# Mutating a nanobody against a Sphingomonas toxin

The target was a toxin from an unclassified Sphingomonas, possibly a single domain of it.

Target sequence: MSLELKFAKRAEDDLQQIWRYSAIEWGVEQADAYITGMRARCMLLCDNPALGPERFYGRRALRRWPAGSHILYYRIEGRRVRVVRILHSAMDPRRHLS

Starting nanobody, numbered sequentially along the chain: QVQLVESGGGLVQSGDSLRLSCTASGRDFSSYSMGWYRQAPGKRRELVADISSYGSTVYADSVKGRFTISRDNTKDTVYLQMNSLKPEDTAVYYCNARRLALYLDYWGKGTQVTVSS

In silico complex, binder last:
């Protein structure tokens, strides 16, 4: 049973910023392809929500899963997967999640 | 559904300035990331400038320092101020409205900018 995909507002902003950076660096075609691949990873999580290991970031428990050079940070909320943040794999999640 | 109408293009001389406008019709303009793209003959469409729903901007290296993107959410309009124009800036300029999380992606019909030497 596939869960519904939801992006928190901050994750929507993260997605836009990733696209903008990619479009400047590699062009619109490659940026679109990167986002398409990232969304496919989100749909995988909707089919298999427990794939990402759970970790604590301050007071919050979030699951994480790689998508290209980024990490999807998400929660399972009833019948949905809520992507909370999308951060570059080199970034310190403790500085950007709590 | 969003429709985008560009205006302000034309024929100008090298070194001149031009201001492009793009007016959106439809709902929730302030929620969209807005962008200007250009396509010269025989070339791929390229991003010129983008402004997020919260006002953050990015620019292609070739226009940085010369072009400024801005938006007025009360008029549902995005602008591109183009200063110190060069013949290399000659292209059709397209307005774009995008919300990637929702698969929403709308384009205008474009406006021609021609810069003569």
């Amino acid at each position: 049973m596939s869960l519904e995909l939801k992006f928190a507002k901050r994750a929507e902003d993260d997605l836009q910023q990733i696209w903008r950076y990619s479009a400047i660096e590699w062009g619109v075609e490659q940026a679109d392809a990167y986002i398409t691949g990232m969304r496919a990873r989100c749909m995988l999580l909707c089919d298999n929500p427990a794939l990402g290991p759970e970790r604590f970031y301050g007071r919050r428990a979030l699951r994480r899963w790689p998508a290209g050079s980024h990490i999807l940070y998400y929660r399972i909320e009833g019948r949905r997967v809520r992507v909370v943040r999308i951060l570059h794999s080199a970034m310190d999640p403790r500085r950007h999640l709590s | 559904q969003v429709q985008l109408v560009e205006s302000g293009g034309g024929l100008v001389q090298s070194g001149d300035s031009l201001r492009l406008s793009c007016t959106a019709s439809g709902r929730d303009f302030s929620s969209y990331s807005m962008g200007w793209y250009r396509q010269a003959p025989g070339k791929r469409r390229e991003l010129v400038a983008d402004i997020s729903s919260y006002g953050s901007t990015v620019y292609a290296d070739s226009v940085k320092g010369r072009f400024t993107i801005s938006r007025d959410n009360t008029k549902d309009t995005v602008y591109l101020q183009m200063n110190s124009l060069k013949p290399e800036d000659t292209a059709v300029y397209y307005c774009n409205a995008r919300r990637l999380a929702l698969y929403l992606d709308y384009w205008g019909k474009g406006t021609q900018v021609t810069v003569s030497s």

All structures and binding effects here were computed, and none has been tested by experiment.

1. The first design carried Asp105His in the nanobody's CDR3, where the aspartate had no steady contact with the target. Basically, the mutation pushed predicted binding upward. His105 packed against target Trp19, while binder Arg98 gained a backbone hydrogen bond to target Gln16 and binder Trp107 reached target Val28. A ring probably suited the tryptophan surface better than a carboxylate. This design became the template, the basis for further mutations.

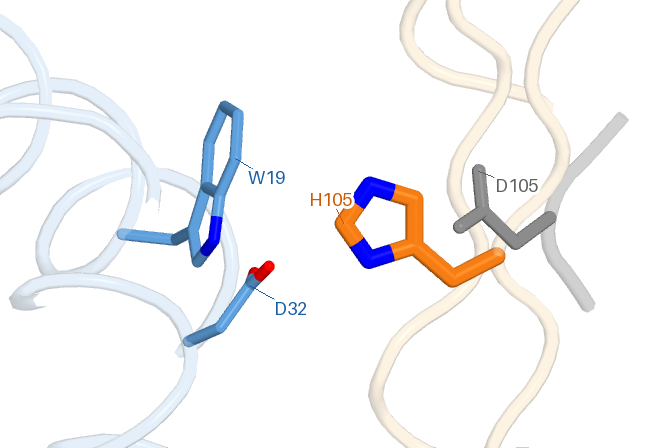
Asp105His with target Trp19 and Asp32, showing the old side chain in gray, the new one in orange and target residues in blue. The close-ups each come from a single predicted structure, whose polar contacts are dashed; the text goes by what most predictions agree on, which may be fewer bonds.

2. Ser33Asn in CDR1, Val58Leu in CDR2 and His105Glu came together. Ser33 had grazed target Gln16, Val58 had rested on target Arg20 and Ile24, and His105 on Trp19. In summary, modeled binding went down. Asn33 hydrogen-bonded to Gln16 and Leu58 kept the valine's partners, but Glu105 made no lasting contact. Losing the ring beside Trp19 may have outweighed the gain, and the template was kept.

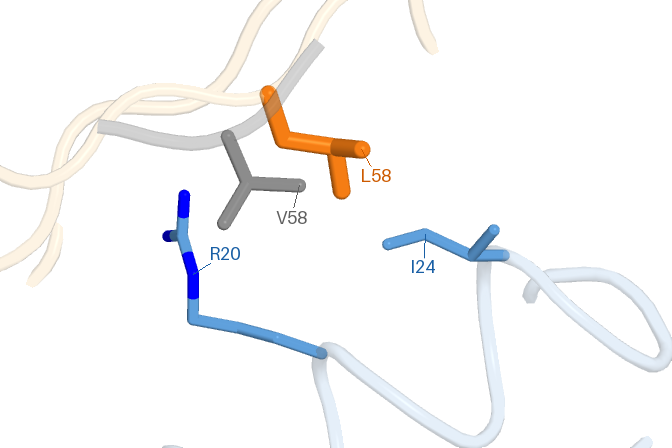
Val58Leu with target Arg20 and Ile24.

3. This design combined Ile51Leu and Ser56Lys in CDR2 with Asn96Val in CDR3. Ile51 had brushed target Arg20, Ser56 had made a backbone hydrogen bond with it, and Asn96 had brushed target Trp19. The binder bearing them was predicted to stick far worse than the template. Lys56 lay against Arg20, Leu51 and Val96 made no steady contact, and binder Asp50 lost its salt bridge to Arg20. The added positive charge may have disturbed that pairing.

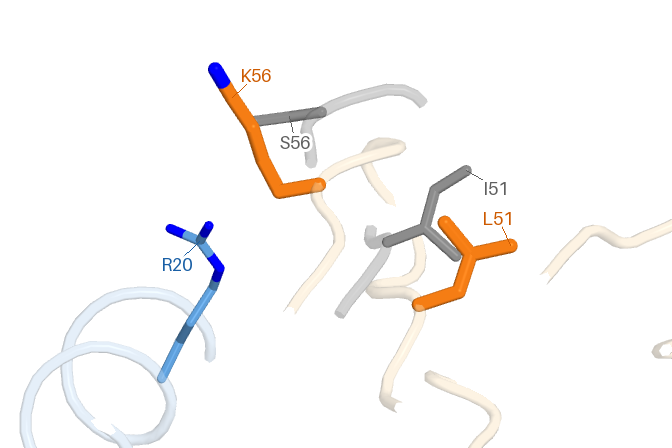
Ser56Lys and Ile51Leu with target Arg20.

4. Next came Ser56Thr, Thr57Met and Arg98His. Ser56 had hydrogen-bonded to target Arg20, which Thr57 only skimmed, while Arg98 in CDR3 had bonded to target Gln16 and lain against Trp19. The prediction classed this mutant as affinity-reducing. Thr56 kept the backbone bond and Met57 had no stable partner, while His98 lost Gln16 and hardly reached Trp19. Histidine was perhaps too short to replace arginine here.

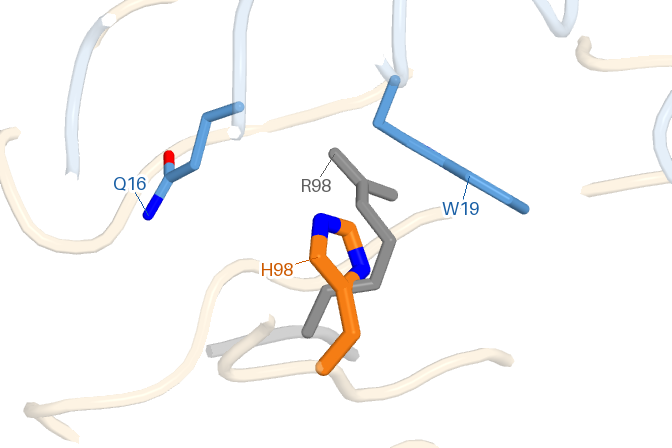
Arg98His with target Gln16 and Trp19.

5. Asp50Pro, Ile51Pro and Ser56Asp changed the CDR2 residues around target Arg20. Asp50 had formed a salt bridge with it, Ser56 a backbone hydrogen bond and Ile51 a glancing contact. Together, the mutations drove predicted binding sharply downward. The model could not place the binder reliably. The acid at position 50 was gone, and consecutive prolines probably distorted the strand carrying it.

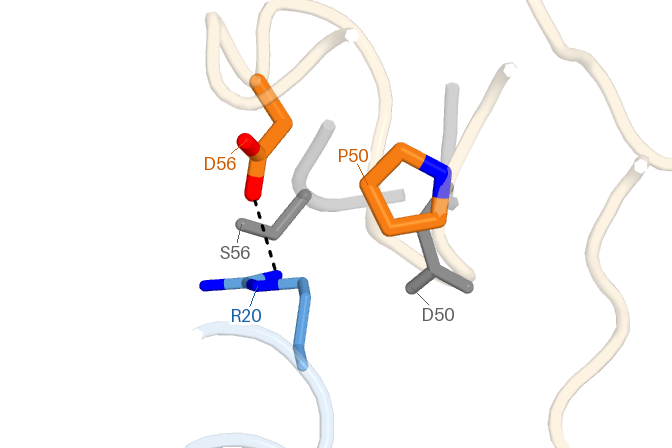
Asp50Pro and Ser56Asp with target Arg20.

6. Leu100Ile and Tyr103Ile were paired in CDR3. Leu100 had nestled against target Leu15, Gln16 and Trp19, and Tyr103 against target Arg39. The overall direction of computed binding was downward. Ile100 kept its partners and added Ile35, and Ile103 touched Ile35, Thr36 and Arg39. However, binder His105 and Trp107 lost their contacts with target Trp19 and Val28, suggesting that the branched side chains shifted the loop.

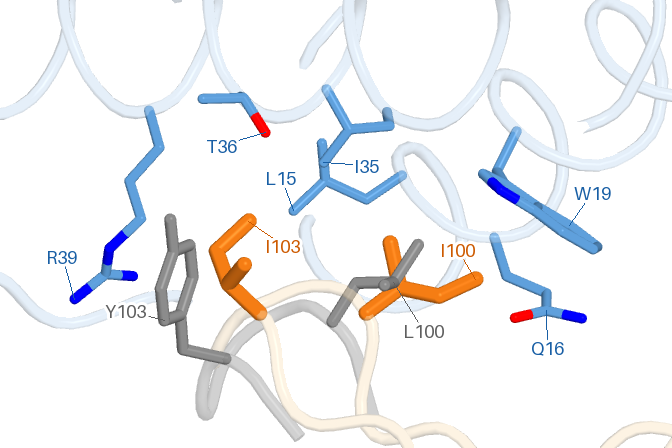
Leu100Ile and Tyr103Ile with target Leu15, Gln16, Trp19, Ile35, Thr36 and Arg39.

7. Thr57Leu replaced a residue at the fringe of target Arg20, and Leu100Arg replaced the leucine lying against target Leu15, Gln16 and Trp19. This binder was expected to hold the target far more weakly than the template. No dependable complex emerged. A long, charged side chain in a largely hydrophobic site was the likelier cause, although the two mutations were not separated.

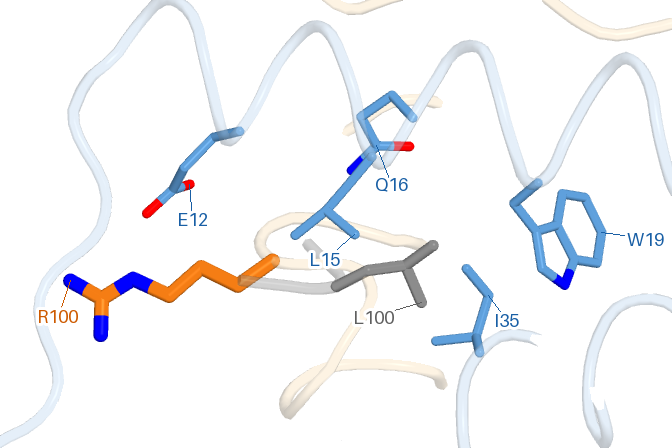
Leu100Arg with target Glu12, Leu15, Gln16, Trp19 and Ile35.

8. Ser33Ala in CDR1 was combined with Ser53Pro in CDR2. Ser33 had only grazed target Gln16, and Ser53 had no steady target contact. The pair was classed as affinity-enhancing in the model. Neither new residue added a contact, though binder Tyr54 now packed on target Lys9 and binder Ser56 lost its bond to Arg20. Proline may have steadied CDR2, but the contacts did not clearly explain the gain. This became the template.

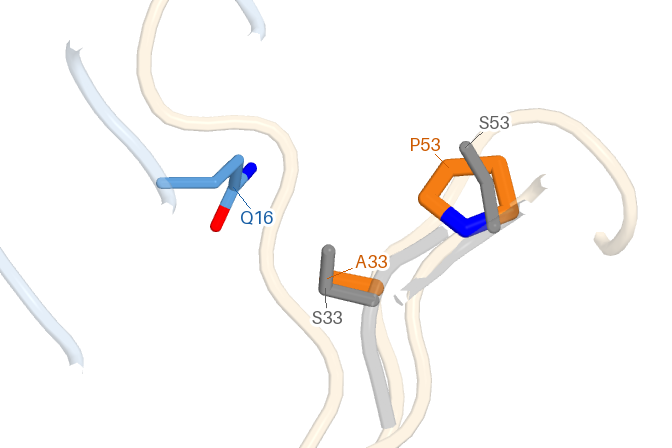
Ser33Ala and Ser53Pro with target Gln16.

9. Leu100Ile was then made alone, at a position that now touched target Leu15, Gln16, Trp19 and Ile35. The mutation sent predicted binding steeply downward. Ile100 touched the same residues, and hydrogen bonds even appeared elsewhere, so the contacts did not account for the drop. Isoleucine branches closer to the backbone than leucine, and that shape may have fitted poorly.

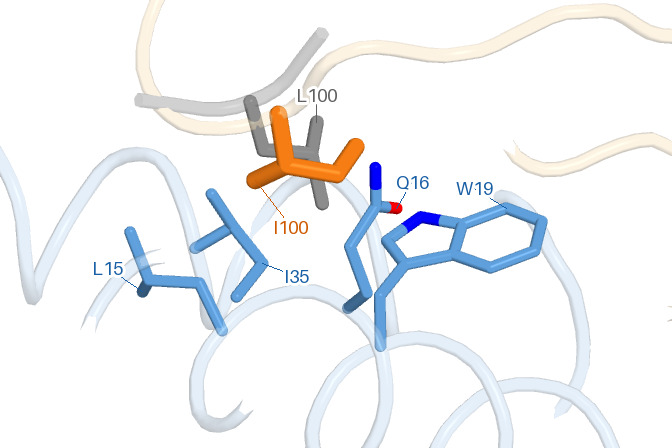
Leu100Ile with target Leu15, Gln16, Trp19 and Ile35.

10. His105Asp restored the starting residue where histidine had been packing on target Trp19 and hydrogen-bonding to target Asp32. In short, computed binding fell. Asp105 found no steady partner, and binder Trp107 and Leu100 slipped away from target Val28 and Ile35, respectively. As with glutamate earlier, an acid offered no ring for Trp19 and was probably unwelcome near Asp32.

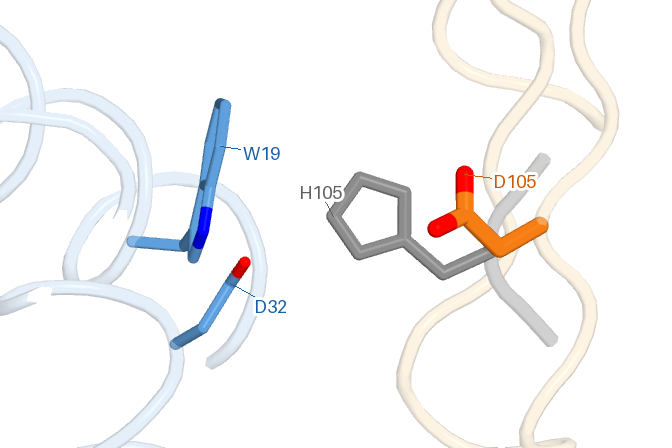
His105Asp with target Trp19 and Asp32.

11. Val58Phe and Ala101Ser were introduced together. Val58 had leaned on target Arg20, and Ala101 in CDR3 on target Phe7 and Glu12. The resulting binder was predicted to stick less well than the template. Phe58 spanned Arg20 and Ile24, but Ser101 kept only Phe7, and binder Arg99 lost its salt bridge to Glu12. The serine hydroxyl had no hydrogen-bond partner on the target in this model, which may have been costly.

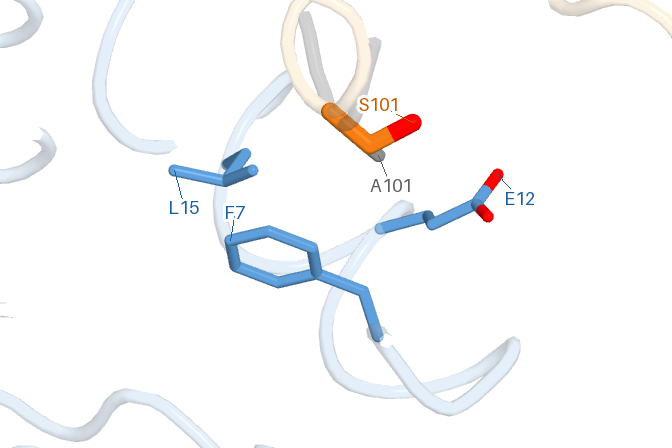
Ala101Ser with target Phe7, Glu12 and Leu15.

12. Arg98Met and Leu100Phe altered CDR3. Arg98 had hydrogen-bonded to target Gln16 and packed on Trp19, close to the like-charged Arg20, while Leu100 had touched Leu15, Gln16, Trp19 and Ile35. This mutant fell in the affinity-reducing class by prediction. Met98 retained Trp19 but not Gln16, and Phe100 lost Ile35. Any relief from charge repulsion apparently did not repay those losses.

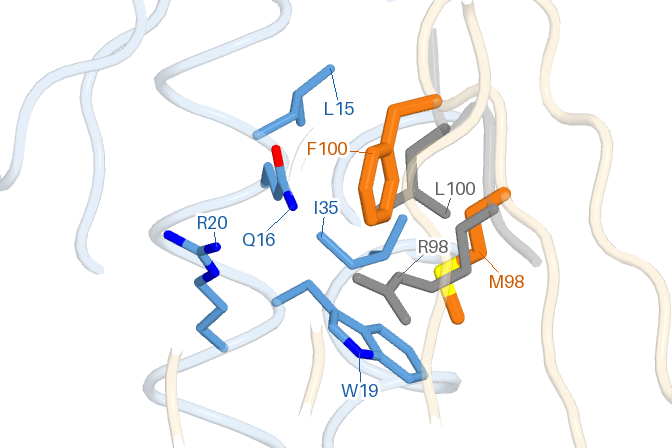
Leu100Phe and Arg98Met with target Leu15, Gln16, Trp19, Arg20 and Ile35.

13. In CDR2, Asp50Tyr replaced the salt-bridge partner of target Arg20, and Tyr54Asn replaced a ring that packed on and hydrogen-bonded to target Lys9. These mutations pushed modeled binding a long way down. The binder had no trustworthy placement. Tyrosine at position 50 was both uncharged and bulky, and asparagine probably offered Lys9 less surface to lie against.

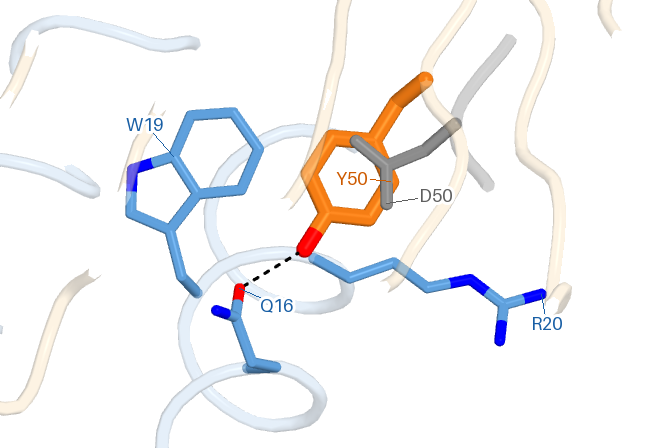
Asp50Tyr with target Gln16, Trp19 and Arg20.

14. Asp50Tyr was next paired with Val58Tyr. Both original residues had packed against target Arg20, with Asp50 also pairing with its charge. The net result was a large fall in predicted binding. Again the complex could not be modeled with confidence. The mutation shared with the previous design pointed to position 50, although crowding by two new rings may have contributed.

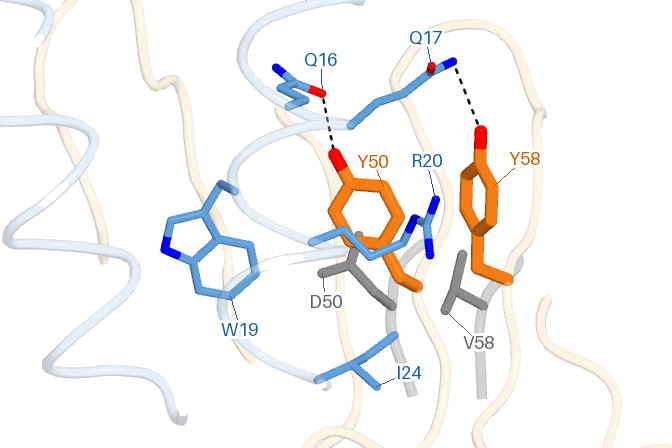
Asp50Tyr and Val58Tyr with target Gln16, Gln17, Trp19, Arg20 and Ile24.

15. Asp50Glu lengthened the acid facing target Arg20, and Tyr54Arg replaced the tyrosine resting on target Lys9. The binder carrying both was expected to stick worse than the template. Glu50 preserved the salt bridge but not the packing, while Arg54 brought a positive charge close to Lys9. Repulsion there was a plausible cause, though the longer acid may also have fitted less well.

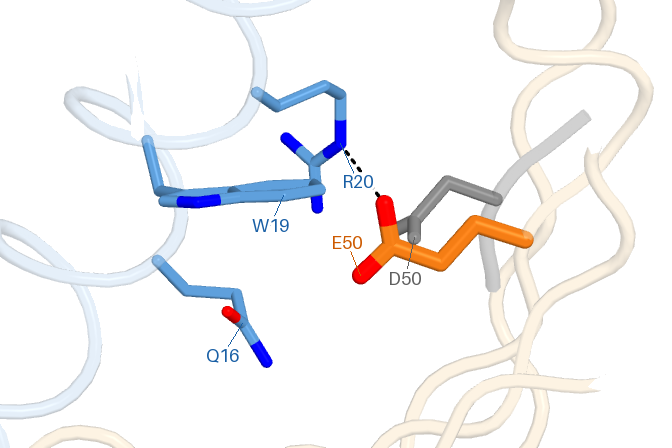
Asp50Glu with target Gln16, Trp19 and Arg20.

16. Ala101Thr and Tyr103Asp followed. Ala101 had sat against target Phe7 and Glu12, while Tyr103 had hydrogen-bonded to target Thr36 and packed on Arg39. The model classed the pair as affinity-reducing. Thr101 kept its neighbors and added a backbone bond to Arg39, though binder Arg99 lost Glu12. Asp103 held on to Thr36 but neither packed on Arg39 nor formed a salt bridge with it, suggesting that nonpolar bulk served better there.

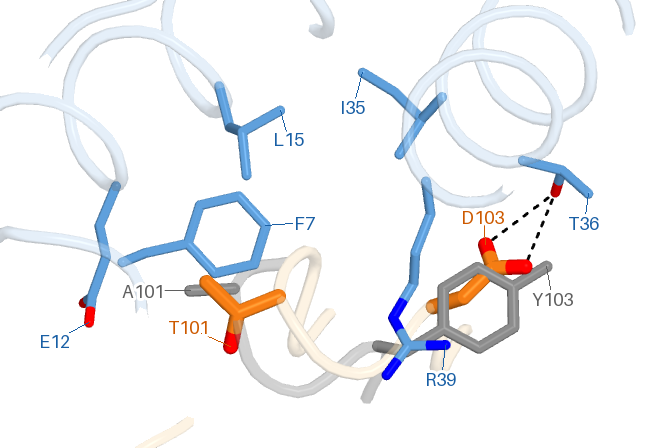
Ala101Thr and Tyr103Asp with target Phe7, Glu12, Leu15, Ile35, Thr36 and Arg39.

17. Val58Phe and Ala101Ser were combined with Tyr103Leu. Val58 had touched target Arg20, Ala101 target Phe7 and Glu12, and Tyr103 target Thr36 and Arg39. Together they moved predicted binding upward. Phe58 covered Arg20 and Ile24, Leu103 packed on Ile35 and Arg39, and Ser101 hydrogen-bonded to Glu12 and, through the backbone, to Arg39. Binder Leu100 also gained a backbone bond to Glu12, while Arg99 lost its salt bridge. Only Tyr103Leu distinguished this from design 11, so leucine made the difference in this background, perhaps by letting the loop settle closer. This became the template.

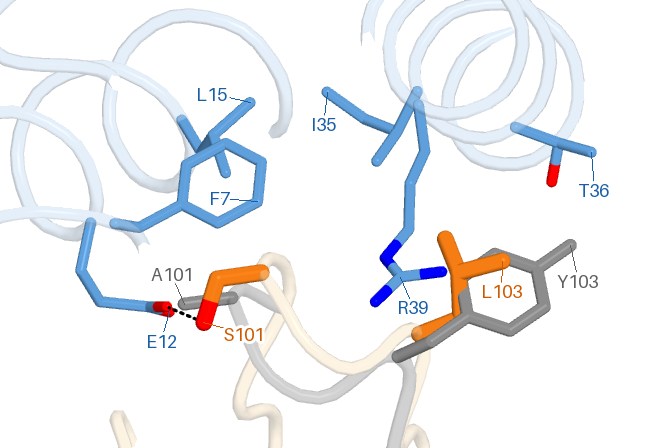
Ala101Ser and Tyr103Leu with target Phe7, Glu12, Leu15, Ile35, Thr36 and Arg39.

18. Ser56Asn changed a CDR2 residue that by now had no steady contact with the target. On balance, computed binding stayed about the same. Asn56 found no partner either, as might be expected of a swap between small polar residues at an exposed position. The template kept its serine.

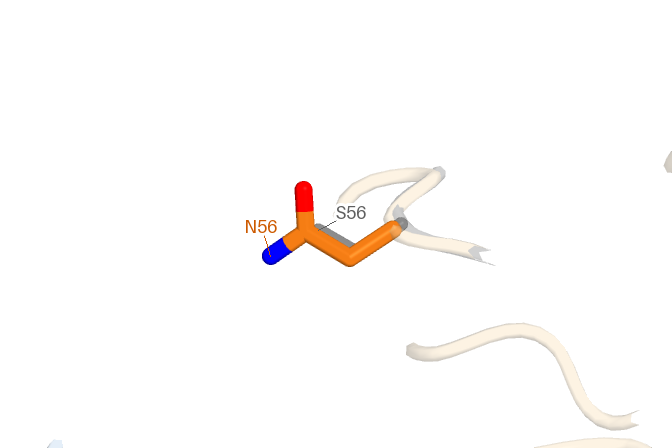
Ser56Asn, with no target residue close enough to be drawn.

19. Leu100Lys replaced the leucine that packed on target Leu15, Gln16, Trp19 and Ile35 and made a backbone bond to Glu12. The binder bearing it was predicted to stick far worse than the template. As with arginine here, no credible binding arrangement was found. Burying a charge among nonpolar side chains probably cost more than nearby Glu12 could offset.

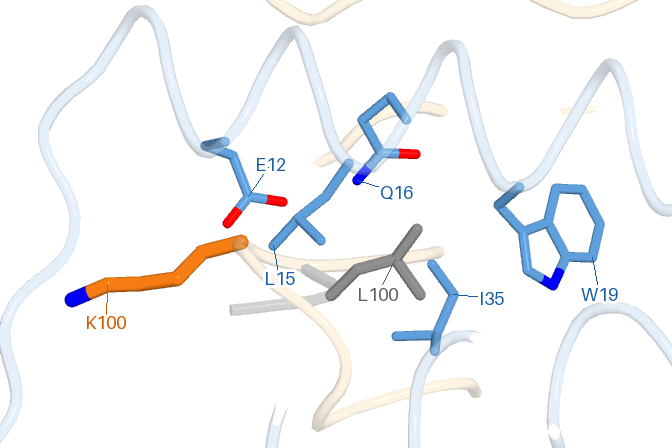
Leu100Lys, laid onto the earlier design's pose, with target Glu12, Leu15, Gln16, Trp19 and Ile35.

Design 17 was the best overall, carrying Ser33Ala, Ser53Pro, Val58Phe, Ala101Ser, Tyr103Leu and Asp105His. Its predicted binding was far better than that of the starting nanobody, and its interface was modeled with moderate confidence.

Final sequence: QVQLVESGGGLVQSGDSLRLSCTASGRDFSSYAMGWYRQAPGKRRELVADISPYGSTFYADSVKGRFTISRDNTKDTVYLQMNSLKPEDTAVYYCNARRLSLLLHYWGKGTQVTVSS

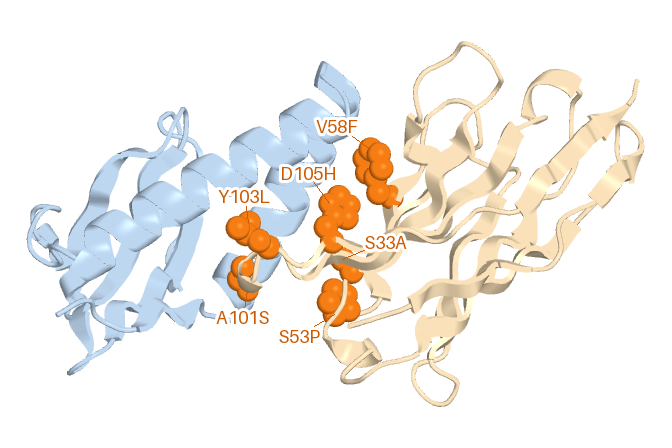
The whole final complex, with the target in pale blue, the binder in pale orange and side chains that differ from the start as orange spheres.

The predictions favored a binder that covered the target's helical face around Trp19. At its center, binder position 100 needed leucine against target Leu15, Gln16, Trp19 and Ile35. Binder Arg98 linked Gln16 and Trp19, His105 offered a ring to Trp19 and a hydrogen bond to Asp32, and framework Tyr37 and Trp107 packed on target Trp19 and Val28, respectively.

Around target Arg20, the models preferred aspartate at binder position 50, with Leu47 and Phe58 covering Arg20 and Ile24, and Tyr54 reaching target Lys9. Serine at 101 suited target Glu12 when accompanied by leucine at 103 against Ile35 and Arg39. Ala33 and Pro53 were favored as a pair, and position 56 tolerated serine or asparagine.

The clearest things to avoid, according to the predictions, were a positive charge or isoleucine at binder position 100 and an acid at 105. Designs that removed the acid at 50, replaced Arg98 or put a positive charge beside target Lys9 or Arg20 also had weaker predicted binding, although each of those mutations came with others.